Redesigning a minibinder against a HicA toxin

The target is a bacterial addiction module toxin of the HicA family.

Target sequence: MTVPGRHGVNKQEAVSCHSAVTRFLARLFCVFLWKNRSKKSAGIIKKLKSDGWFLVHVVGLHHQFKHATKAGKVTVPHPKKDLPLPTVRSIFKQAGL

Starting binder sequence: SPVAELDRLVANESLSFRTQMRRAIEILRDQLKKQGNSESNIEKALKFISRRLKRFLRENPDASEDDIQAFSYKLAVLTMRYLRYLKNQ

Co-folded model of the target and the binder:
């Protein structure tokens, strides 16, 4: 009858994810962790491979990856020690990560 | 809303990241005080948070955006449960 985490019972602390402070914390942690993550292309490629992406082409620095079940391709400039964060976000977005 | 205030703060490129985080922690402290948490318990929660964020970065330097979102939500829930535990002592 009662939907956990949404409505009117004294179980709301078990699903405290709806409180304003909880949402503030989650957002703050995302901002902090994203800003301080590794930006090395080698690490990004390692993450892609662990998700099932495999290298199919290399043209200059552009390493192109495909996945057996995910559509499209993902391109990573490699080697790079410090990719721009927007580039890292784009790579992960293309990979569905 | 506090999340909107945070998003505006982070979007302000005239502020250093350190300043953005300092101000975000000030907002958090105010919110936790309004929820009835003592200064001592707020400091305990901030240490709890700091250790776990540092550990995540050390163990997951190549975390995806999805990994970060999942962990961030989990840690937020754990932090609020820890504060509740401290309040009931």
């Amino acid at each position: 009858m009662t939907v956990p985490g949404r409505h009117g019972v004294n179980k709301q602390e078990a699903v405290s994810c709806h409180s304003a402070v909880t949402r503030f914390l989650a957002r703050l942690f995302c901002v902090f962790l994203w800003k301080n993550r590794s930006k090395k292309s080698a690490g990004i490629i390692k993450k892609l491979k662990s998700d099932g992406w495999f290298l199919v082409h290399v043209v200059g620095l552009h390493h192109q990856f495909k996945h057996a079940t995910k559509a499209g391709k993902v391109t990573v400039p490699h080697p790079k020690k410090d990719l721009p964060l927007p580039t890292v976000r784009s790579i992960f977005k293309q990979a569905g990560l | 809303s506090p999340v909107a205030e945070l998003d505006r703060l982070v979007a302000n490129e005239s502020l250093s990241f350190r300043t953005q985080m300092r101000r975000a922690i000030e907002i958090l402290r105010d919110q936790l005080k309004k929820q009835g948490n003592s200064e001592s318990n707020i400091e305990k929660a901030l240490k709890f948070i700091s250790r776990r964020l540092k550990r995540f970065l050390r163990e997951n330097p190549d975390a995806s955006e999805d990994d970060i979102q999942a962990f961030s939500y989990k840690l937020a829930v754990l932090t609020m449960r820890y504060l509740r535990y401290l309040k009931n002592q």

All structures and binding effects described here are computed predictions, not measurements.

Each trial alters the reference, the best binder so far, which at first is the starting design. Per the model, changing Asp7 to Ala and Gln31 to Phe probably lowers affinity. Phe31 rests against the target's Val21 and Phe24, which glutamine only grazed, but Ala7 cannot keep the salt bridge to target Arg27. The added packing may not make up for a looser first helix.

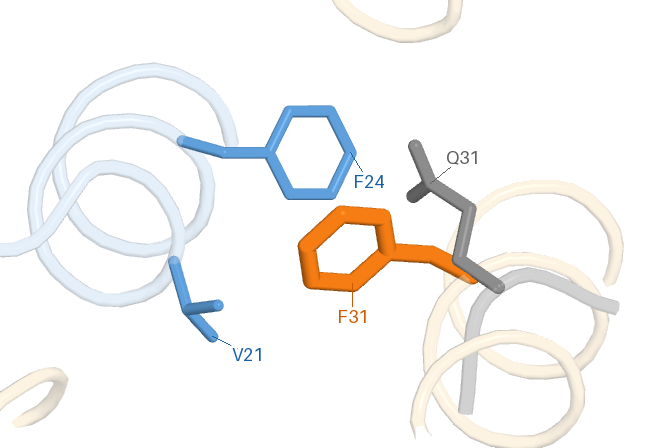
Gln31 to Phe beside target Val21 and Phe24, with the old side chain gray, the new one orange and target residues blue. Only one of the repeated predictions is pictured each time, with dashes for its possible hydrogen bonds; the description keeps to bonds found in a majority of the models.

The predicted effect of Val3 to Met and Glu65 to Tyr on binding, judged against the reference, is neutral. The longer Met3 adds a contact with target Arg27. Tyr65 trades a salt bridge to target Arg89 for packing against target Val3, Cys30 and Trp34. Gains and losses may cancel, and the reference stands.

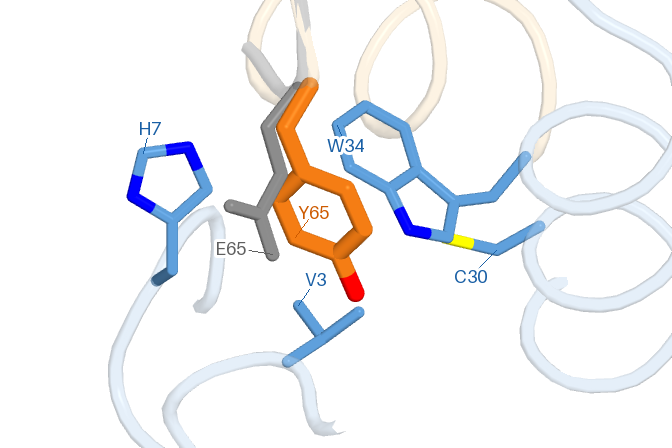
Glu65 to Tyr with target Val3, Cys30 and Trp34.

Per the model, Ser64 to Tyr, Tyr73 to Val and Ala76 to Phe probably impair recognition severely. No reliable complex emerges. Tyr73 hardly met the target, whereas Ser64 lay against its Phe92 and Leu97, and Ala76 against its Leu25, Ala26 and Phe29. Rings may crowd the places these small residues filled.

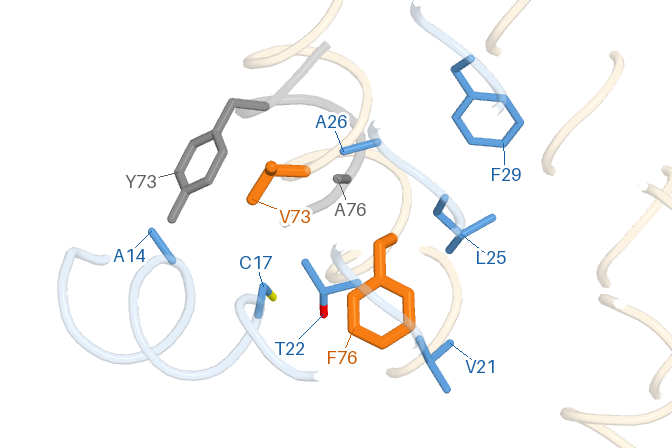
Ala76 to Phe and Tyr73 to Val near target Leu25, Ala26 and Phe29.

If Ile49 to His and Ser72 to Asn are tested, they are expected to come out far behind the reference. The model cannot place this binder with confidence. Ile49 covered target Phe29, and Ser72 hydrogen bonded to the backbone of target Cys30. Histidine brings polarity to an oily contact, and asparagine may be too large for serine's place.

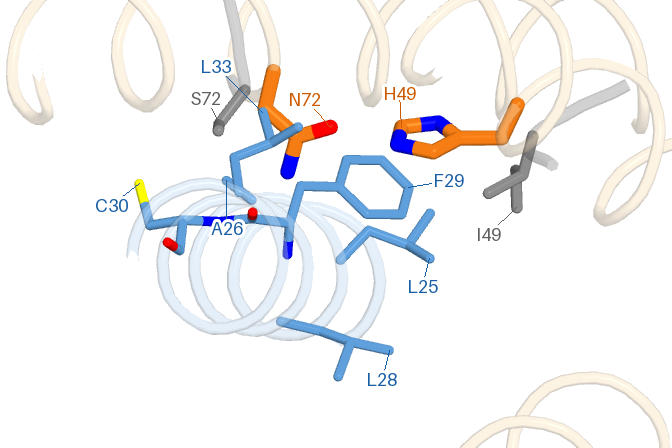
Ser72 to Asn and Ile49 to His near target Phe29 and Cys30.

Per the model, Asp7 to Ala, Gln31 to Phe and Ser72 to Val probably lower affinity sharply. The first two changes alone still gave a modelled interface, so adding Val72 is what makes the placement uncertain. Valine is branched and lacks the hydroxyl, which suggests that serine's size, its bond to target Cys30, or both matter.

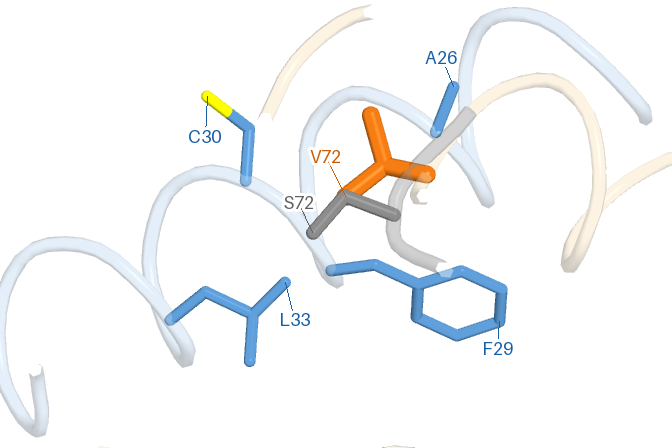
Ser72 to Val among target Ala26, Phe29, Cys30 and Leu33.

The predicted effect of Leu53 to Tyr and Ile68 to Thr on binding is a large reduction, again without a dependable complex. Leu53 sat among target Phe29, Phe32 and Leu33, and Ile68 against target Cys30, Leu33 and Trp34. Tyrosine may overfill the first site while threonine underfills the second.

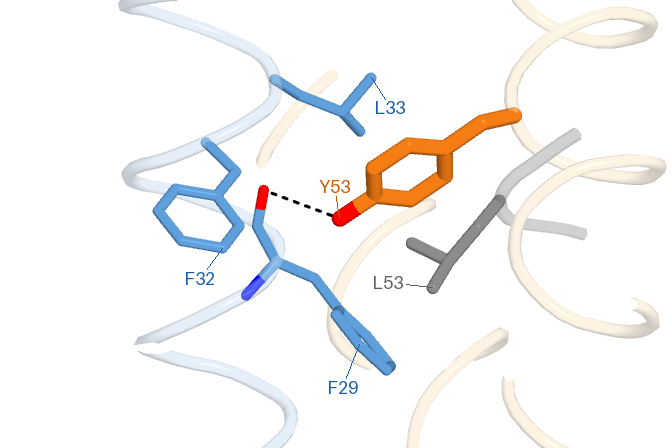
Leu53 to Tyr with target Phe29, Phe32 and Leu33.

Per the model, Phe17 to Tyr, Ser72 to Gly and Ala76 to Lys probably impair recognition. Tyr17 gains a hydrogen bond to target Asn36 but leaves target Phe32. Gly72 loses the bond to target Cys30, and Lys76 brings a charge near target Leu25 and Phe29, a likely poor match for nonpolar neighbors.

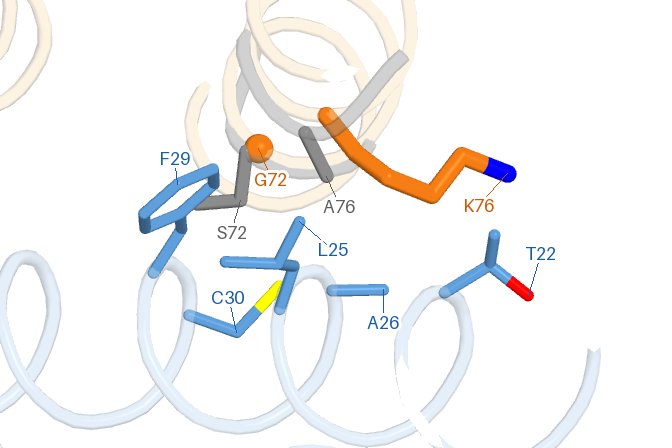
Ala76 to Lys and Ser72 to Gly with target Leu25, Phe29 and Cys30.

Glu65 to Asp and Ala76 to His are expected to come out behind the reference. The shorter Asp65 pairs with target Arg37 instead of Arg89, and the binder's Asp62 loses its backbone bond to Arg37. His76 keeps alanine's partners and adds target Thr22, but its bulk may disturb the fit between helices.

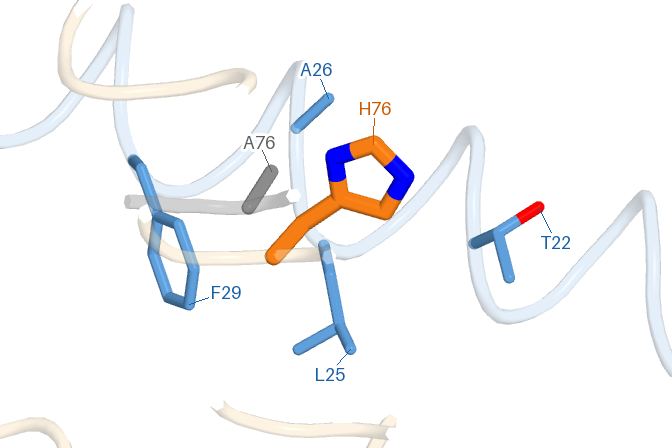
Ala76 to His with target Thr22, Leu25, Ala26 and Phe29.

Per the model, Asp67 to Glu and Tyr73 to Arg probably do not alter affinity. Glu67 preserves the negative charge and the salt bridge to target Lys47. Arg73, like the tyrosine, only brushes target Ala26, so this position seems to ask little of its side chain. Neither change is kept.

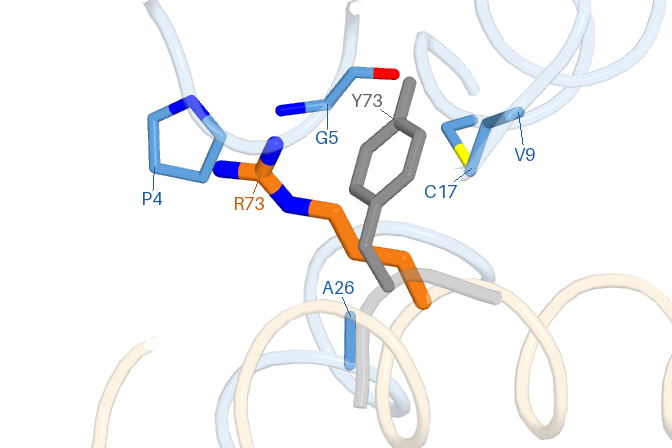
Tyr73 to Arg near target Cys17 and Ala26.

The predicted effect of Leu53 to Ile, Leu57 to Glu and Phe71 to Pro is a large reduction in binding. Ile53 keeps leucine's partners. Glu57 hydrogen bonds to target Asn36 but puts a charge beside target Leu33, which Pro71 no longer holds. Proline also lacks the backbone hydrogen a helix needs and may distort the binder's fourth helix.

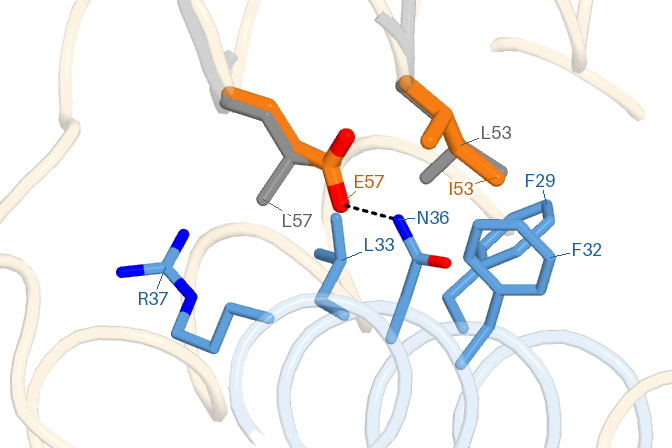
Leu57 to Glu and Leu53 to Ile with target Phe32, Leu33 and Asn36.

Per the model, Pro2 to Trp and Gln31 to Tyr probably impair recognition. Both rings settle on target Val21, while the contacts of the binder's Pro2 and Ile27 with target Phe24 disappear. The larger side chains seem to displace existing packing.

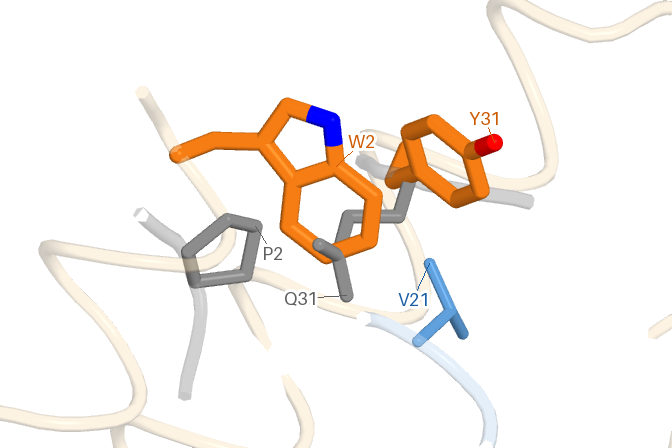
Pro2 to Trp and Gln31 to Tyr beside target Val21.

If Leu28 to Arg, Ser64 to Met and Leu75 to Phe are tested, they are expected to trail the reference. The binder's Arg28 loses target Leu25, Met64 loses target Leu97, and Phe75 simply keeps target Phe29. A charge on the hydrophobic face is one plausible cost.

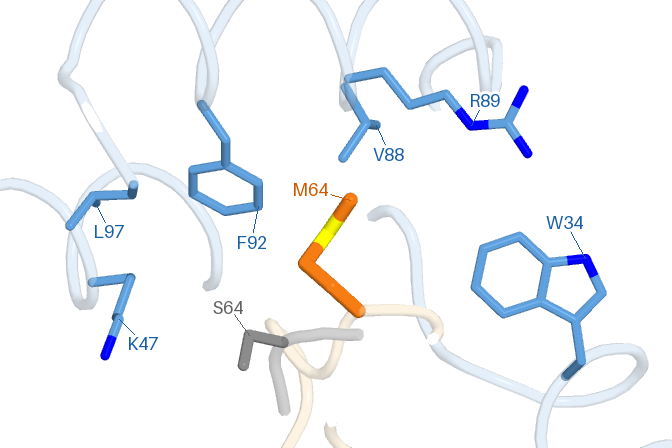
Ser64 to Met near target Phe92 and Leu97.

Per the model, Leu53 to Ile, Phe56 to Ile and Asp62 to Asn probably leave affinity unchanged. Both isoleucines maintain nonpolar contact with target Leu33. Position 62 bonds to target Arg37 through its backbone, which asparagine can do equally well. The reference stays, and Ile53 now looks an unlikely cause of the earlier large loss.

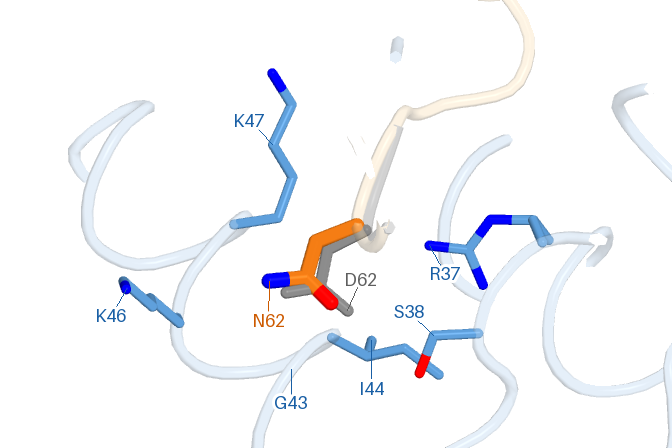
Asp62 to Asn near target Arg37 and Gly43.

The predicted effect of Ile25 to Val, Phe56 to Tyr and Asp66 to Asn on binding is an improvement. Val25 makes no lasting target contact, and Tyr56 stays on target Leu33. Where aspartate only leaned on target Leu97, Asn66 hydrogen bonds to the backbone of both Gly96 and Leu97, and the binder's Glu65 gains a backbone bond there too. A neutral amide may suit the target's chain end better than an acid, though no trial isolates it. All three changes enter the new reference.

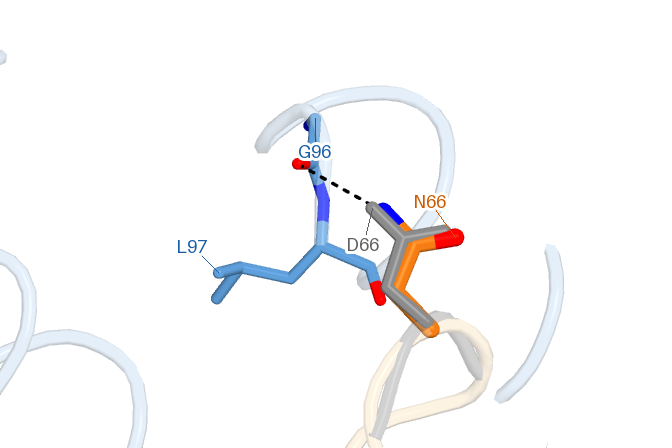
Asp66 to Asn with target Gly96 and Leu97.

Per the model, Ser64 to Phe and Leu75 to Asn probably impair recognition severely. Phe64 reaches target Lys47 but gives up serine's hydrogen bond to the backbone of target Leu97, and neighboring bonds from Glu65 and Asn66 go as well. Asn75 offers a polar amide to target Phe29, which likely prefers leucine.

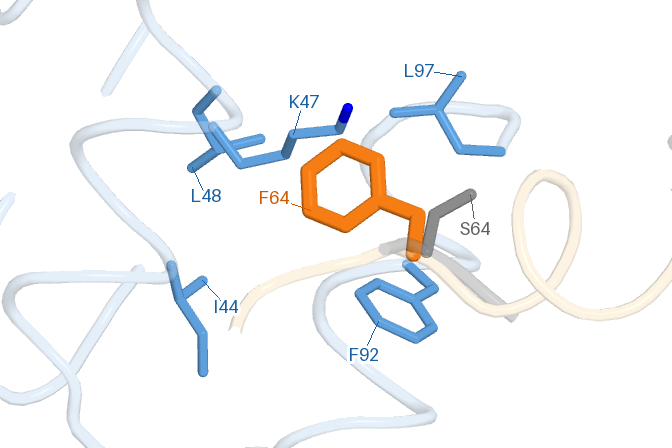
Ser64 to Phe among target Lys47, Phe92 and Leu97.

Ser64 to Asp, Glu65 to Asp and Asn66 to Asp are expected to come out far behind the reference. This stretch lets go of target Gly96 and Leu97, Asp65 switches from target Arg89 to Arg37, and the binder's Asp67 loses target Lys47. Clustered short acids may repel one another and miss their partners, even on a positively charged target.

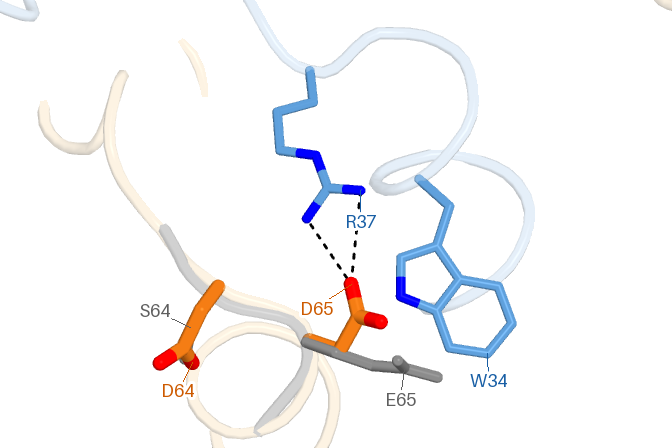
Glu65 to Asp and Ser64 to Asp near target Trp34 and Arg37.

Per the model, Ile49 to Thr, Leu53 to Tyr and Ile68 to Met probably lower affinity sharply. Thr49 still meets target Phe29, but Tyr53 no longer does. Met68 shifts from target Cys30 toward Arg37, and the binder's loop loses backbone bonds to that arginine. Tyr53 is common to two large losses, suggesting a poor fit.

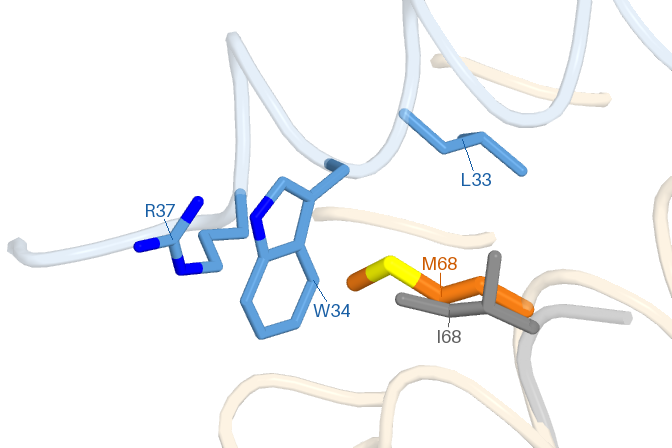
Ile68 to Met with target Leu33, Trp34 and Arg37.

The predicted effect of Val3 to Ile and Ile68 to Gln on binding is an improvement. Ile3 keeps valine's contacts with target Arg23 and Phe24. Gln68 still lies against target Leu33 and Trp34 and now hydrogen bonds to their backbone, which isoleucine's side chain cannot do. This may outweigh the loss of some bonds from Glu65 and Asn66 to the target's chain end, although Ile3 could also contribute. Both changes join the reference.

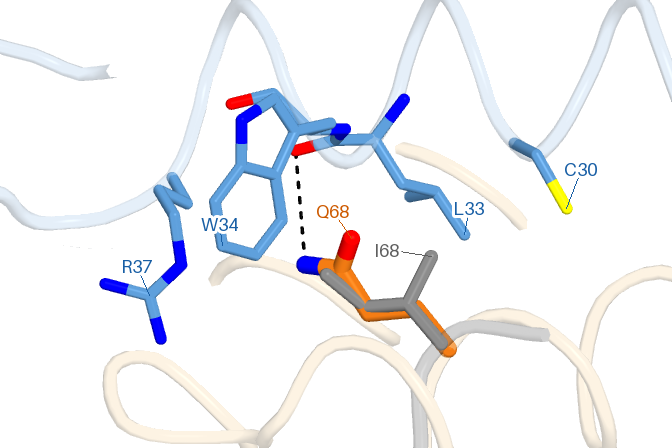
Ile68 to Gln with target Leu33 and Trp34.

Per the model, Leu28 to Ser and Leu53 to Phe probably impair recognition severely. The binder's Ser28 scarcely reaches target Phe24 and Leu25, likely leaving a gap. Phe53 keeps leucine's partners, so its contacts alone reveal no penalty, but the binder's Leu57 loses target Phe32.

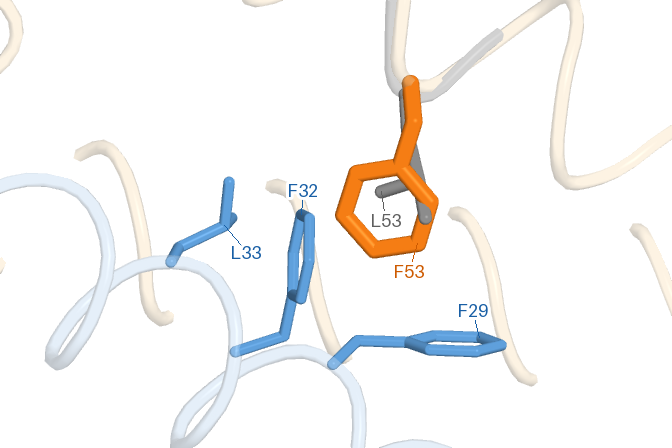
Leu53 to Phe with target Phe29, Phe32 and Leu33.

The best design overall carries Val3 to Ile, Ile25 to Val, Phe56 to Tyr, Asp66 to Asn and Ile68 to Gln. Its interface is modelled with confidence, and it is predicted to bind far better than the starting design.

Final binder sequence: SPIAELDRLVANESLSFRTQMRRAVEILRDQLKKQGNSESNIEKALKFISRRLKRYLRENPDASENDQQAFSYKLAVLTMRYLRYLKNQ

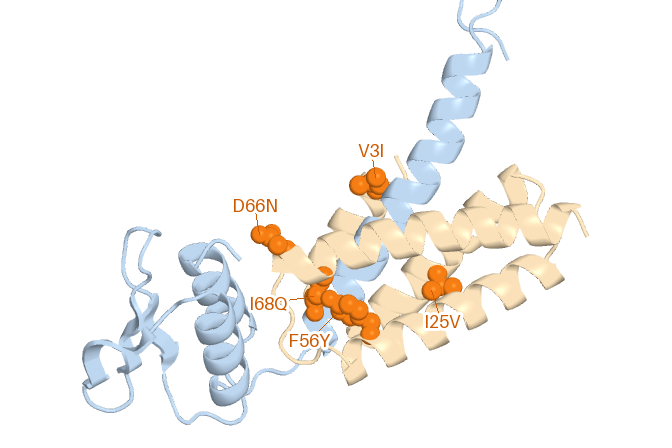
The final complex, with the target pale blue, the binder pale orange and the changed side chains as orange spheres.

The predictions favor a binder that covers the target's hydrophobic helix, especially Phe24, Leu25, Phe29, Phe32 and Leu33, with nonpolar side chains. Binder Leu28, Ile49, Leu53, Leu57, Phe71 and Leu75 supply much of this cover. Position 53 appears to accept either leucine or isoleucine, while 56 tolerates isoleucine or an aromatic ring. Close to the target, small residues are preferred: serine at 64 and 72 and alanine at 76.

Around this core, the predictions favor amides that reach the target's backbone, with Gln68 at Leu33 and Trp34 and Asn66 at Leu97. The best design also keeps binder Asp7, Glu65 and Asp67 paired with target Arg27, Arg89 and Lys47. Since changes came in groups, most of these preferences are inferences. The patterns to avoid are rings at 53, bulk at 64, 72 or 76, charged or polar replacements on the hydrophobic face, proline within the fourth helix, and a run of aspartates from 64 to 66.